Fitting a minibinder to precorrin-2 dehydrogenase: a strand edge, a greasy groove and a basic rim

The target is precorrin-2 dehydrogenase from Lactobacillaceae, an enzyme of siroheme biosynthesis. The site sets three chemical problems at once. A strand has backbone groups free to hydrogen-bond, and a binder can pair with them. Beside it, helices show a greasy surface rich in leucine, isoleucine and tryptophan, which gains from being covered. Around both lie lysines and arginines, whose positive charge is best met by an acid. The binder has 63 residues with which to do all this. The structures here are models, and every effect on binding is a prediction computed from them, not a measurement.

Target sequence: MRNVKHPYPINIDLSRKAVAVVGGGAVATRKIRALLDAAANVTVISPVLAPEIDTSQVTWRQKRYETGDIQAMDMIIACTDDAAVNAQITQDATHFQLVNNASDKTQSDFFNVAKLEDETLLLTVSTKGKSPATAKRIKQTLRRWLDDQHWFKGEDQ
Starting binder sequence: MSKIEYEVEGGDYEEYEKFARSMAEFLKKEKSPEELKDLELLLIFPGEDKYYSYIIRFKEVEQ

The two are predicted to dock like this:
């Protein structure tokens, strides 16, 4: 049974990892952008993709999810619009794989945290999954404080 | 009402540790204990041969 009971913060180099995103909607769009920014090798499994997803930067498997589709993946993000499919993806994953179920965080091995980043500092903000809204507000407060300290070089994002 | 404390763990570069602690002190001034009690921050600074990392963990303590 997956559930993050004892969060362990890590910084991971995804450039040598195969990551599956199962789903093609708004959640998938945000996850794919973040994964590509981290240089992950991304495979997207979905019959349809939101137009914002740049198909030249991913391996797109244009199909519905089926058992066996994630066998070769290191990390899986289950973010279809069907919670039952997301649960099936989670059940299909082995203990060697890391799974995030976007529709049920109690079925996840990990979750993303709020972050601020440029070439001088990576800062993550975590409430250990208890209040994403608080994490977002803290991030915004820290963004202003960091700007006042002249830490960021005026990056827009 | 609860009291909030924090710990800083990590790297051996004093200037980055001081920066992390100043960030934690800023948050204690700006945010309520309820907002901070589960907060954990990870700071990673690049170095010449490696990077330096610090973890700030807030915890709620008895008033």

In the starting design, helix 1 of the binder lays F19, S22, M23, F26 and L27 against the target's helices, around W145 and L142. Strand 2 of the binder runs along the target strand L121 to S126. The backbones of binder E40, L42 and I44 pair with those of target S126, T124 and L122, while the side chains of L41 and L43 pack on the strand. In the loop between, binder D38 forms a salt bridge with target K130. Each mutant below is built from the working design, which is replaced only when a mutant is predicted to bind better.

The first mutant is F19R+L43Y. F19, in helix 1, packs on target W145, L146, Q149 and W151; L43, in strand 2, packs on L121 and L123. Against the working design, the pair is predicted to leave the binder about unchanged, so neither change is kept. R19 holds only W151, while Y43 still covers both leucines, probably because its ring is large enough to do so. The contacts don't explain why the losses at position 19 cost so little.

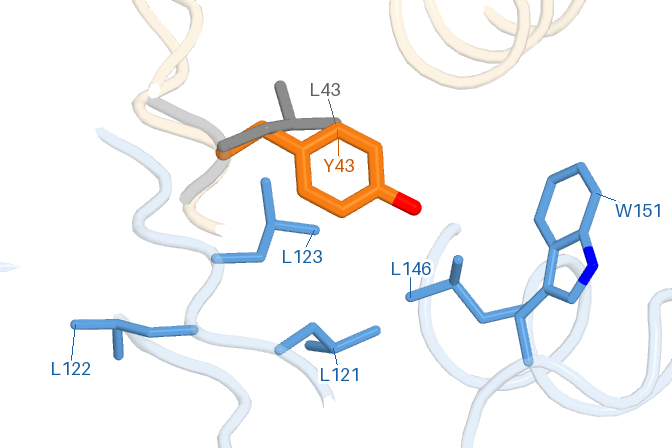
Close-up of L43Y with target residues L121, L122, L123, L146 and W151; the old side chain is gray, the new one orange and the target blue. Only one of the repeated predictions is pictured each time, with dashes for its possible hydrogen bonds; the discussion ignores those that don't recur across predictions.

Next comes K31R+L39F+I44F+F45M. In the loop, K31 packs on I138 and T141 and hydrogen-bonds to T141, and L39 packs on I138. In strand 2, I44 packs on N11 and L122 and pairs with L122, and F45 packs on L121 and W151. The model expects this combination to hurt binding badly, and the working design stands. F39 spreads over V125, S126, T127, T134, A135 and I138, F44 keeps its contacts, M45 loses W151, and R31 sits near R137 and R144. D38 also loses its salt bridge with K130, which may contribute, though four changes can't be separated.

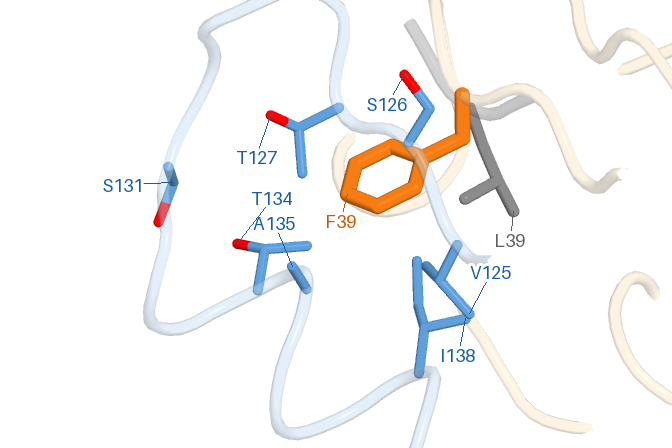
Close-up of L39F with target residues V125, S126, T127, S131, T134, A135 and I138.

The mutant F26Y+L27Y+L39I+L41A alters the greasy face. F26 packs on T141, L142 and W145; L27 on I138 and L142; L39 on I138; and L41, in strand 2, on V125 and L142. Toward the target, it is predicted to be much the weaker binder, and it is set aside. The model settles on no reliable placement, so there are no new contacts to read. Added hydroxyls and a shortened residue 41 in a greasy region may be to blame, but that is a guess.

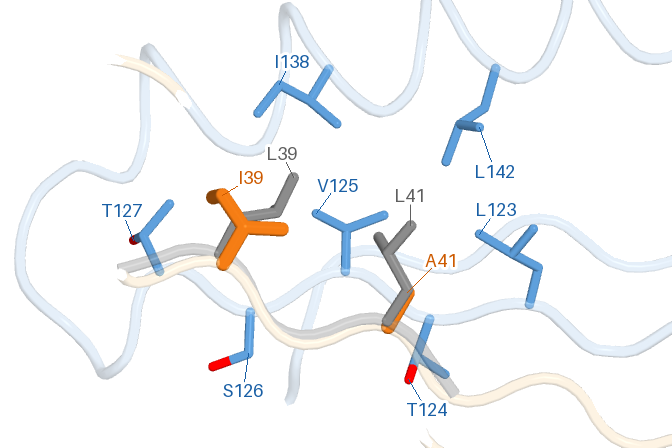
Close-up of L39I and L41A with target residues L123, T124, V125, S126, T127, I138 and L142.

In F19W+S22F, both changes lie on helix 1, where F19 packs on W145, L146, Q149 and W151, and S22 on W145. Per the model, the mutant probably leaves recognition of the target intact, and the working design stays as it was. W19 keeps all its contacts but L146, F22 touches W145 and Q149, and L27 loses I138. Swapping one aromatic for another at 19 probably changes little.

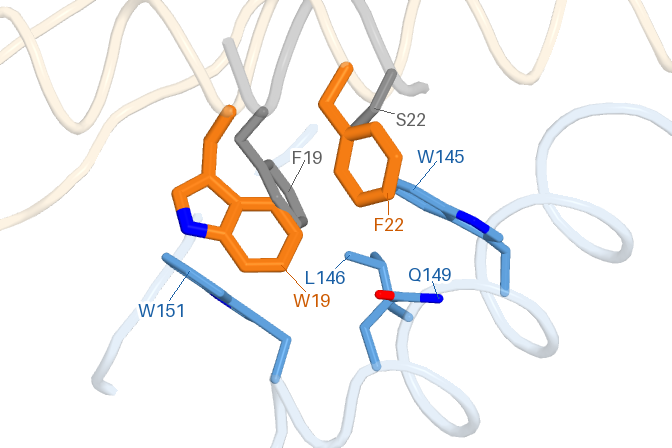
Close-up of F19W and S22F with target residues W145, L146, Q149 and W151.

The mutant E35L+E40D removes one acid and shortens another. E35, in helix 2, is only marginally in contact with T134 and R137; E40, in strand 2, pairs backbone to backbone with S126. Put simply, the binder is expected to hold the target just as before, and neither change is kept. L35 packs on T134. D40 keeps the pairing and adds a salt bridge with K128. K31 now lies near R137, a like charge, and that may offset the gain.

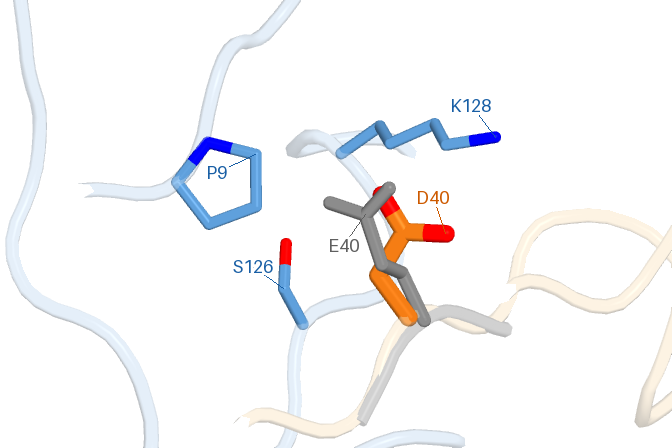
Close-up of E40D with target residues P9, S126 and K128.

With E40I+L42M, both changes fall on strand 2, at positions whose listed contacts are backbone pairs: E40 with S126 and L42 with T124. Relative to the working design, this mutant is predicted to bind better, and both changes are carried forward. Both pairs survive. I40 now also packs on K128, and M42 on P9 and I10. The extra greasy contact is a likely reason, though the two changes aren't separated.

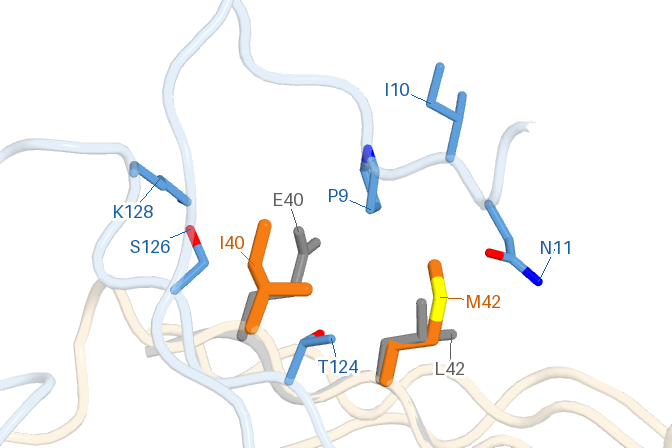
Close-up of L42M and E40I with target residues P9, I10, N11, T124, S126 and K128.

From this new working design comes F19W+M42Y+L43W+R57H. F19 packs on W145, L146 and W151; M42 on P9 and I10, with its backbone pair to T124; L43 on L121 and L123; and R57, in strand 3, only grazes P9. The mutant is predicted to be a poorer binder, so nothing is kept. W19 trades L146 for Q149, and Y42 adds N11. W43 leaves L121 for W145, L146 and W151, and H57 has no steady contact. L41 loses L142 and F45 loses L121, perhaps because the bulky W43 crowds its neighbors.

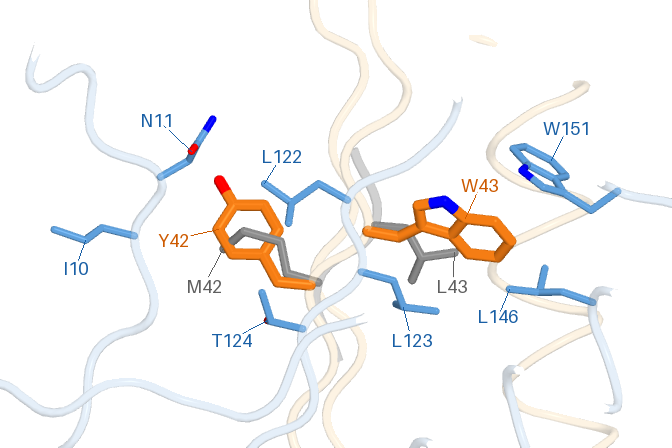
Close-up of M42Y and L43W with target residues I10, N11, L122, L123, T124, L146 and W151.

The mutant M23A+F26H+I44T+P46F touches both halves of the interface. On helix 1, M23 packs on L123, L142 and W145, and F26 on T141, L142 and W145. On strand 2, I44 packs on N11 and L122 and pairs with L122, and P46 packs on T120. The model expects the set to help binding, and all four changes are carried forward. A23 and H26 keep only W145, yet L27 and E30 gain T141 and I55 gains P9. T44 hydrogen-bonds to N11 and keeps its pair, while F46 packs on T120 and adds a backbone pair there. A polar partner for N11 is one plausible reason among several.

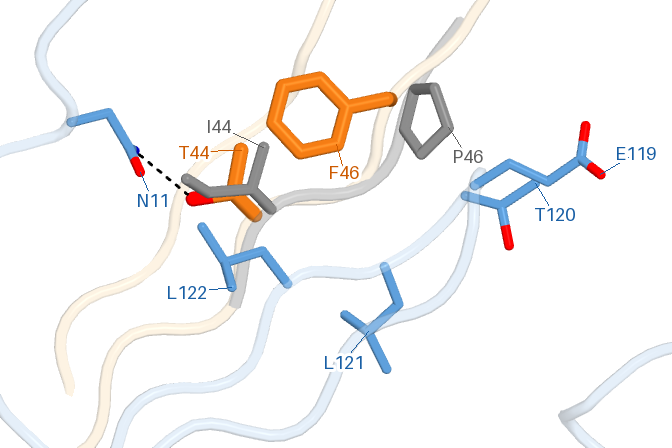
Close-up of I44T and P46F with target residues N11, E119, T120, L121 and L122.

Two of those positions change back in S22R+A23M+E35D+T44I. S22 and A23 pack on W145, E35 now forms a salt bridge with R137, and T44 hydrogen-bonds to N11 and pairs with L122. Toward the target, the mutant is predicted to be the weaker binder, and it is dropped. R22 gains a hydrogen bond to Q149, M23 recovers L123 and L142, and D35 keeps its salt bridge and packs on T134. I44 packs on N11 and L122 and keeps the pair, but can't hydrogen-bond through its side chain. That loss may matter, as may the lost T141 contacts of L27 and E30.

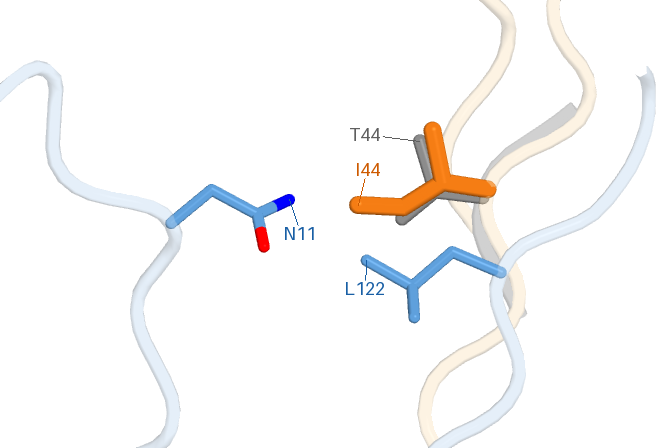
Close-up of T44I with target residues N11 and L122.

Next is D38E+I40V+L41A+L43Y. D38 bridges to K130, I40 pairs with S126 and packs on K128, L41 packs on V125 and L142, and L43 on L121 and L123. Per the model, the mutant probably impairs recognition of the target severely, and the working design stands. E38 reaches both K128 and K130, and Y43 keeps its leucines. V40 keeps only its pair, and A41 is left with a faint touch on T124. The small alanine probably leaves greasy surface uncovered.

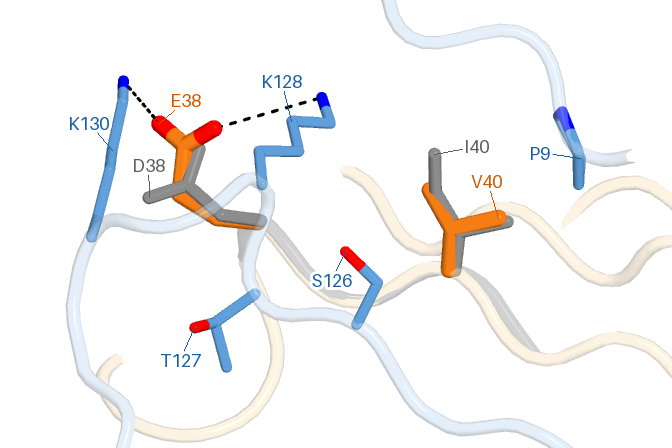
Close-up of D38E and I40V with target residues P9, S126, T127, K128 and K130.

The mutant H26F+T44I+F46K+E60K adds positive charge. H26 packs on W145, T44 hydrogen-bonds to N11 and pairs with L122, F46 packs on and pairs with T120, and E60, in strand 3, has no steady contact. Put simply, this binder is expected to hold the target less tightly, and the changes are not kept. F26 adds T141, and K46 gains a salt bridge with E117 and a hydrogen bond to the backbone of D118. K60 still touches nothing steadily. I44 gives up the hydrogen bond to N11, L27 loses T141 and E35 loses R137, losses that may outweigh the new salt bridge.

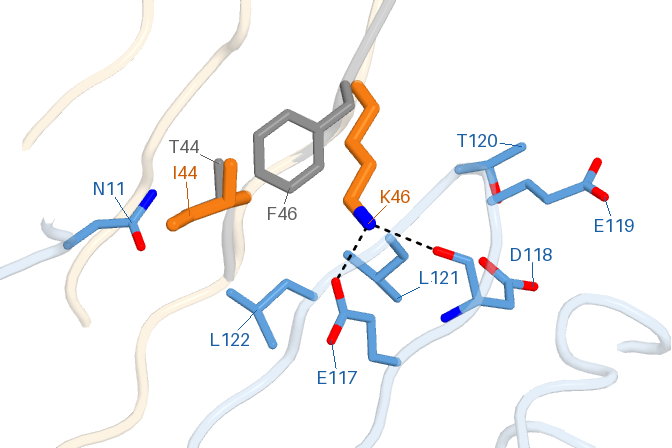
Close-up of F46K and T44I with target residues N11, E117, D118, E119, T120, L121 and L122.

In F19Y+E30S+L41I+T44V the changes are mostly modest in size. F19 packs on W145, L146 and W151, E30 on T141, and L41 on V125 and L142, while T44 hydrogen-bonds to N11 and pairs with L122. Relative to the working design, the mutant is predicted to bind worse, and it is set aside. Y19 adds F152, I41 adds L123, and E35 picks up T134. S30 all but loses T141, and V44 keeps its pair but not the bond to N11. Valine has no polar group to offer N11, which is a possible cause.

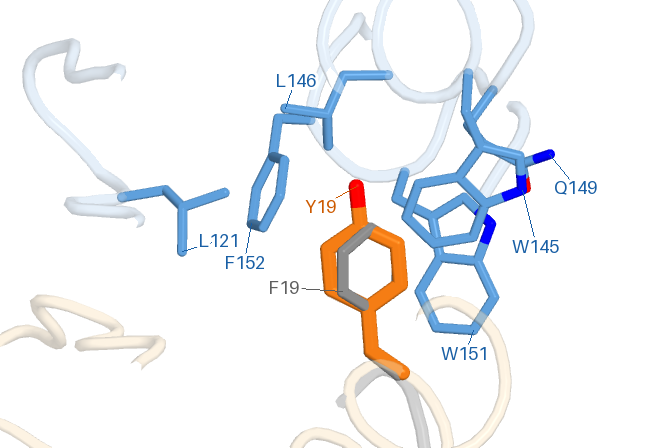
Close-up of F19Y with target residues L121, W145, L146, Q149, W151 and F152.

The changes in A23F+L27Y+K31N+D38T fall on the helix and the loop. A23 packs on W145, L27 on I138, T141 and L142, and K31 on T141, to which it also hydrogen-bonds; D38 bridges to K130. The model predicts a much poorer binder, and no change is kept. F23 gains T141 and L142, but Y27 loses L142 and N31 swaps T141 for R137. T38 hydrogen-bonds to the backbone of K128 but has no charge to answer K130, a likely part of the loss. E30 also loses T141, and I40 loses K128.

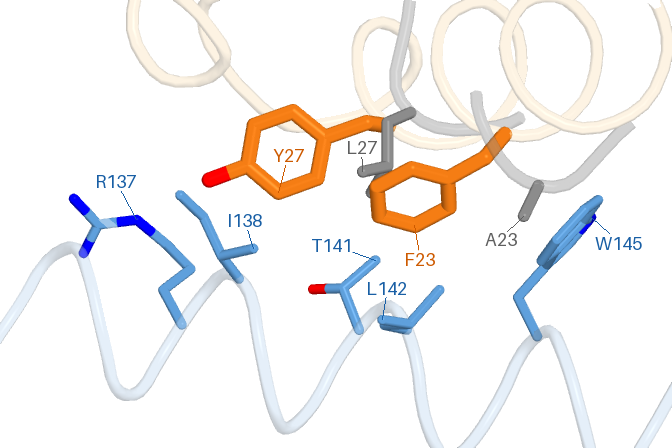
Close-up of L27Y and A23F with target residues R137, I138, T141, L142 and W145.

Both changes in L41Y+M42V lie on strand 2, where L41 packs on V125 and L142, and M42 on P9 and I10 with its pair to T124. Together they are expected to hurt binding, so the working design stands. Y41 keeps V125 but loses L142. V42 keeps P9 and the pair but loses I10, probably because its side chain is shorter. D38 gains T127, apparently without making up the difference.

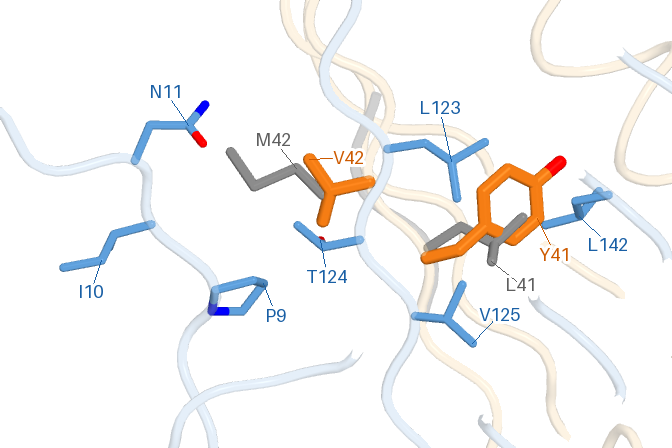
Close-up of M42V and L41Y with target residues P9, I10, N11, L123, T124, V125 and L142.

Next is S22R+L39V+L43F+G47D. S22 packs on W145, L39 on I138, and L43 on L121 and L123; G47, in a loop, has no steady contact. This mutant is predicted to be neither clearly stronger nor weaker, and the working design is unchanged. R22, V39 and F43 keep the contacts of the residues they replace, and D47 still has none. Greasy residues replace greasy ones at 39 and 43, which probably explains the tolerance. E35 loses its salt bridge with R137, at no visible cost.

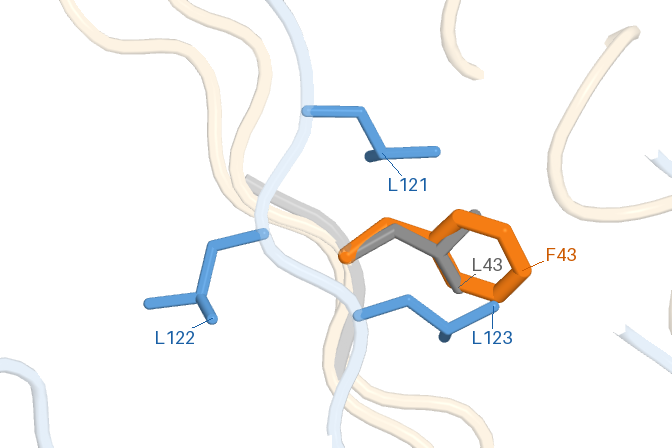
Close-up of L43F with target residues L121, L122 and L123.

The mutant L27M+K31R makes two like-for-like swaps. L27 packs on I138, T141 and L142; K31 packs on T141 and hydrogen-bonds to it. Per the model, recognition of the target is probably left intact, and neither change is adopted. M27 keeps T141 and L142. R31 keeps the hydrogen bond and packs on I138, though it lies near R137 and R144. E35 gains T134, and D38 adds a salt bridge with K128, which may balance the like charges.

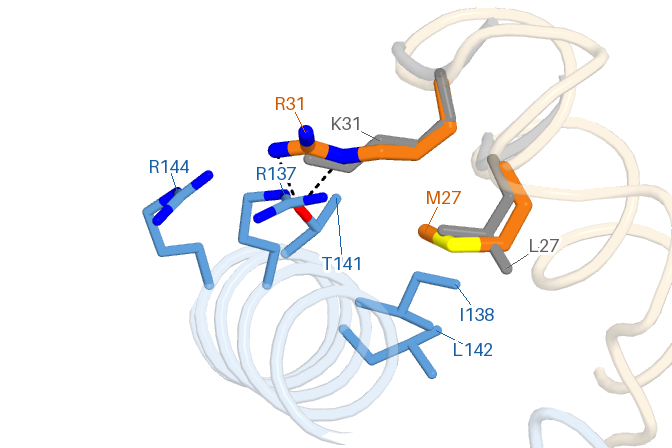
Close-up of K31R and L27M with target residues R137, I138, T141, L142 and R144.

In S22D+L39M+M42Q+I55H, three of the four changes bring in polar residues. S22 packs on W145, L39 on I138, M42 on P9 and I10 with its pair to T124, and I55, in strand 3, on P9. Put simply, the binder is expected to hold the target less tightly, and the changes are dropped. D22 and H55 keep their contacts, and M39 adds V125. Q42 hydrogen-bonds to N11 and T124 and keeps the pair, but gives up P9 and I10. L41 shifts from V125 and L142 to L123. The lost greasy contact probably outweighs the new hydrogen bonds.

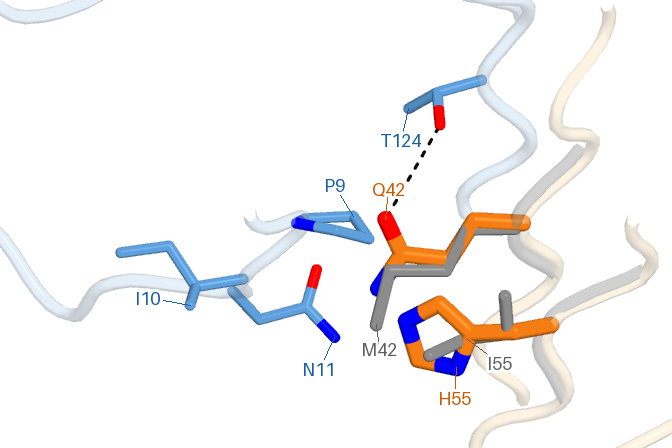
Close-up of M42Q and I55H with target residues P9, I10, N11 and T124.

The mutant H26W+L41F+M42L+T44L puts a large or greasy residue at each position. H26 packs on W145, L41 on V125 and L142, and M42 on P9 and I10 with its pair to T124; T44 hydrogen-bonds to N11 and pairs with L122. Relative to the working design, it is predicted to bind far worse, and nothing is kept. W26 still packs on W145, but F41 loses L142 and L42 touches N11 instead of P9 and I10. L44 packs on L122 and keeps its pair without the bond to N11, and L27 loses T141. More grease doesn't replace these specific contacts, it seems.

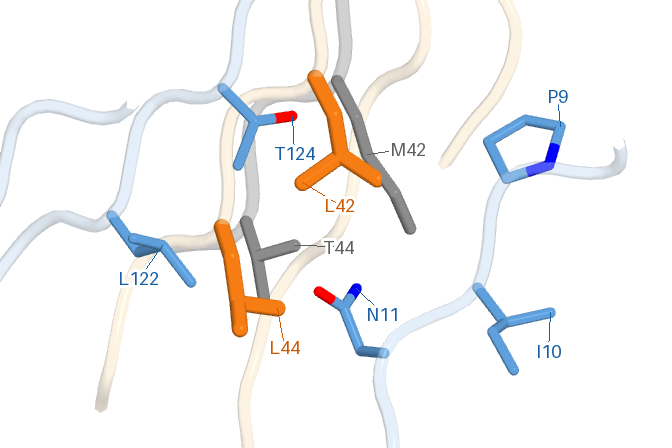
Close-up of M42L and T44L with target residues P9, I10, N11, L122 and T124.

The best design overall is therefore the working design set by M23A+F26H+I44T+P46F on top of E40I+L42M. It is predicted to bind far better than the starting design, and its modelled interface is confident.

Final binder sequence: MSKIEYEVEGGDYEEYEKFARSAAEHLKKEKSPEELKDLILMLTFFGEDKYYSYIIRFKEVEQ

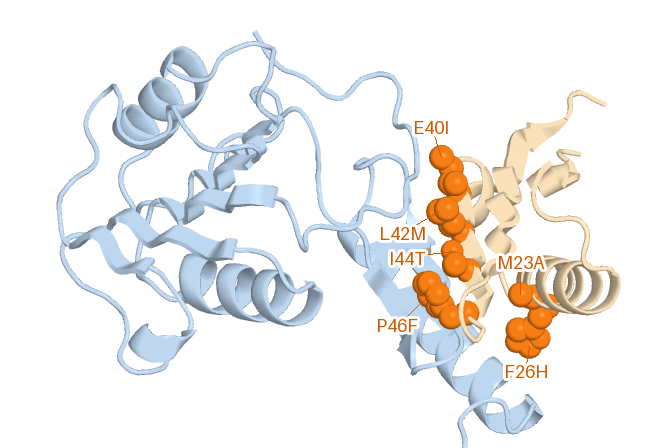
The whole final complex, with the target pale blue, the binder pale orange and the side chains that differ from the start shown as orange spheres.

What does this target want from a binder? The predictions favor a strand laid along L121 to S126, with its backbone paired to the target's and each side chain suited to its neighbor. Position 41 favors leucine, against V125 and L142: alanine, tyrosine, phenylalanine and isoleucine all appear only in mutants predicted to be weaker. Position 42 favors methionine, over P9 and I10; tyrosine, valine, glutamine and leucine all come with predicted losses. Position 44 favors threonine, which can hydrogen-bond to N11, and every return to a greasy residue there accompanies weaker predicted binding. Position 43 is more forgiving, since phenylalanine and tyrosine each appear in a mutant that holds level, but tryptophan may be too big.

On the helix, position 27 favors a flexible greasy residue, leucine or methionine, and tyrosine appears only in mutants predicted to be much weaker. Alanine at 23 and histidine at 26 belong to the best design, though neither was tested alone. Positions 19 and 22 tolerate several kinds of side chain. In the loop, aspartate at 38 looks valuable opposite K130, since both mutants that lose this salt bridge are predicted to be much weaker. Glutamate at 35 can answer R137, but losing that bridge isn't always costly.

What to avoid, then, is shrinking or overfilling position 41, giving up the greasy contact at 42, and leaving N11 or K130 without a polar or charged partner. All of these changes were made in groups, so each lesson is a reasoned suspicion and not an isolated effect.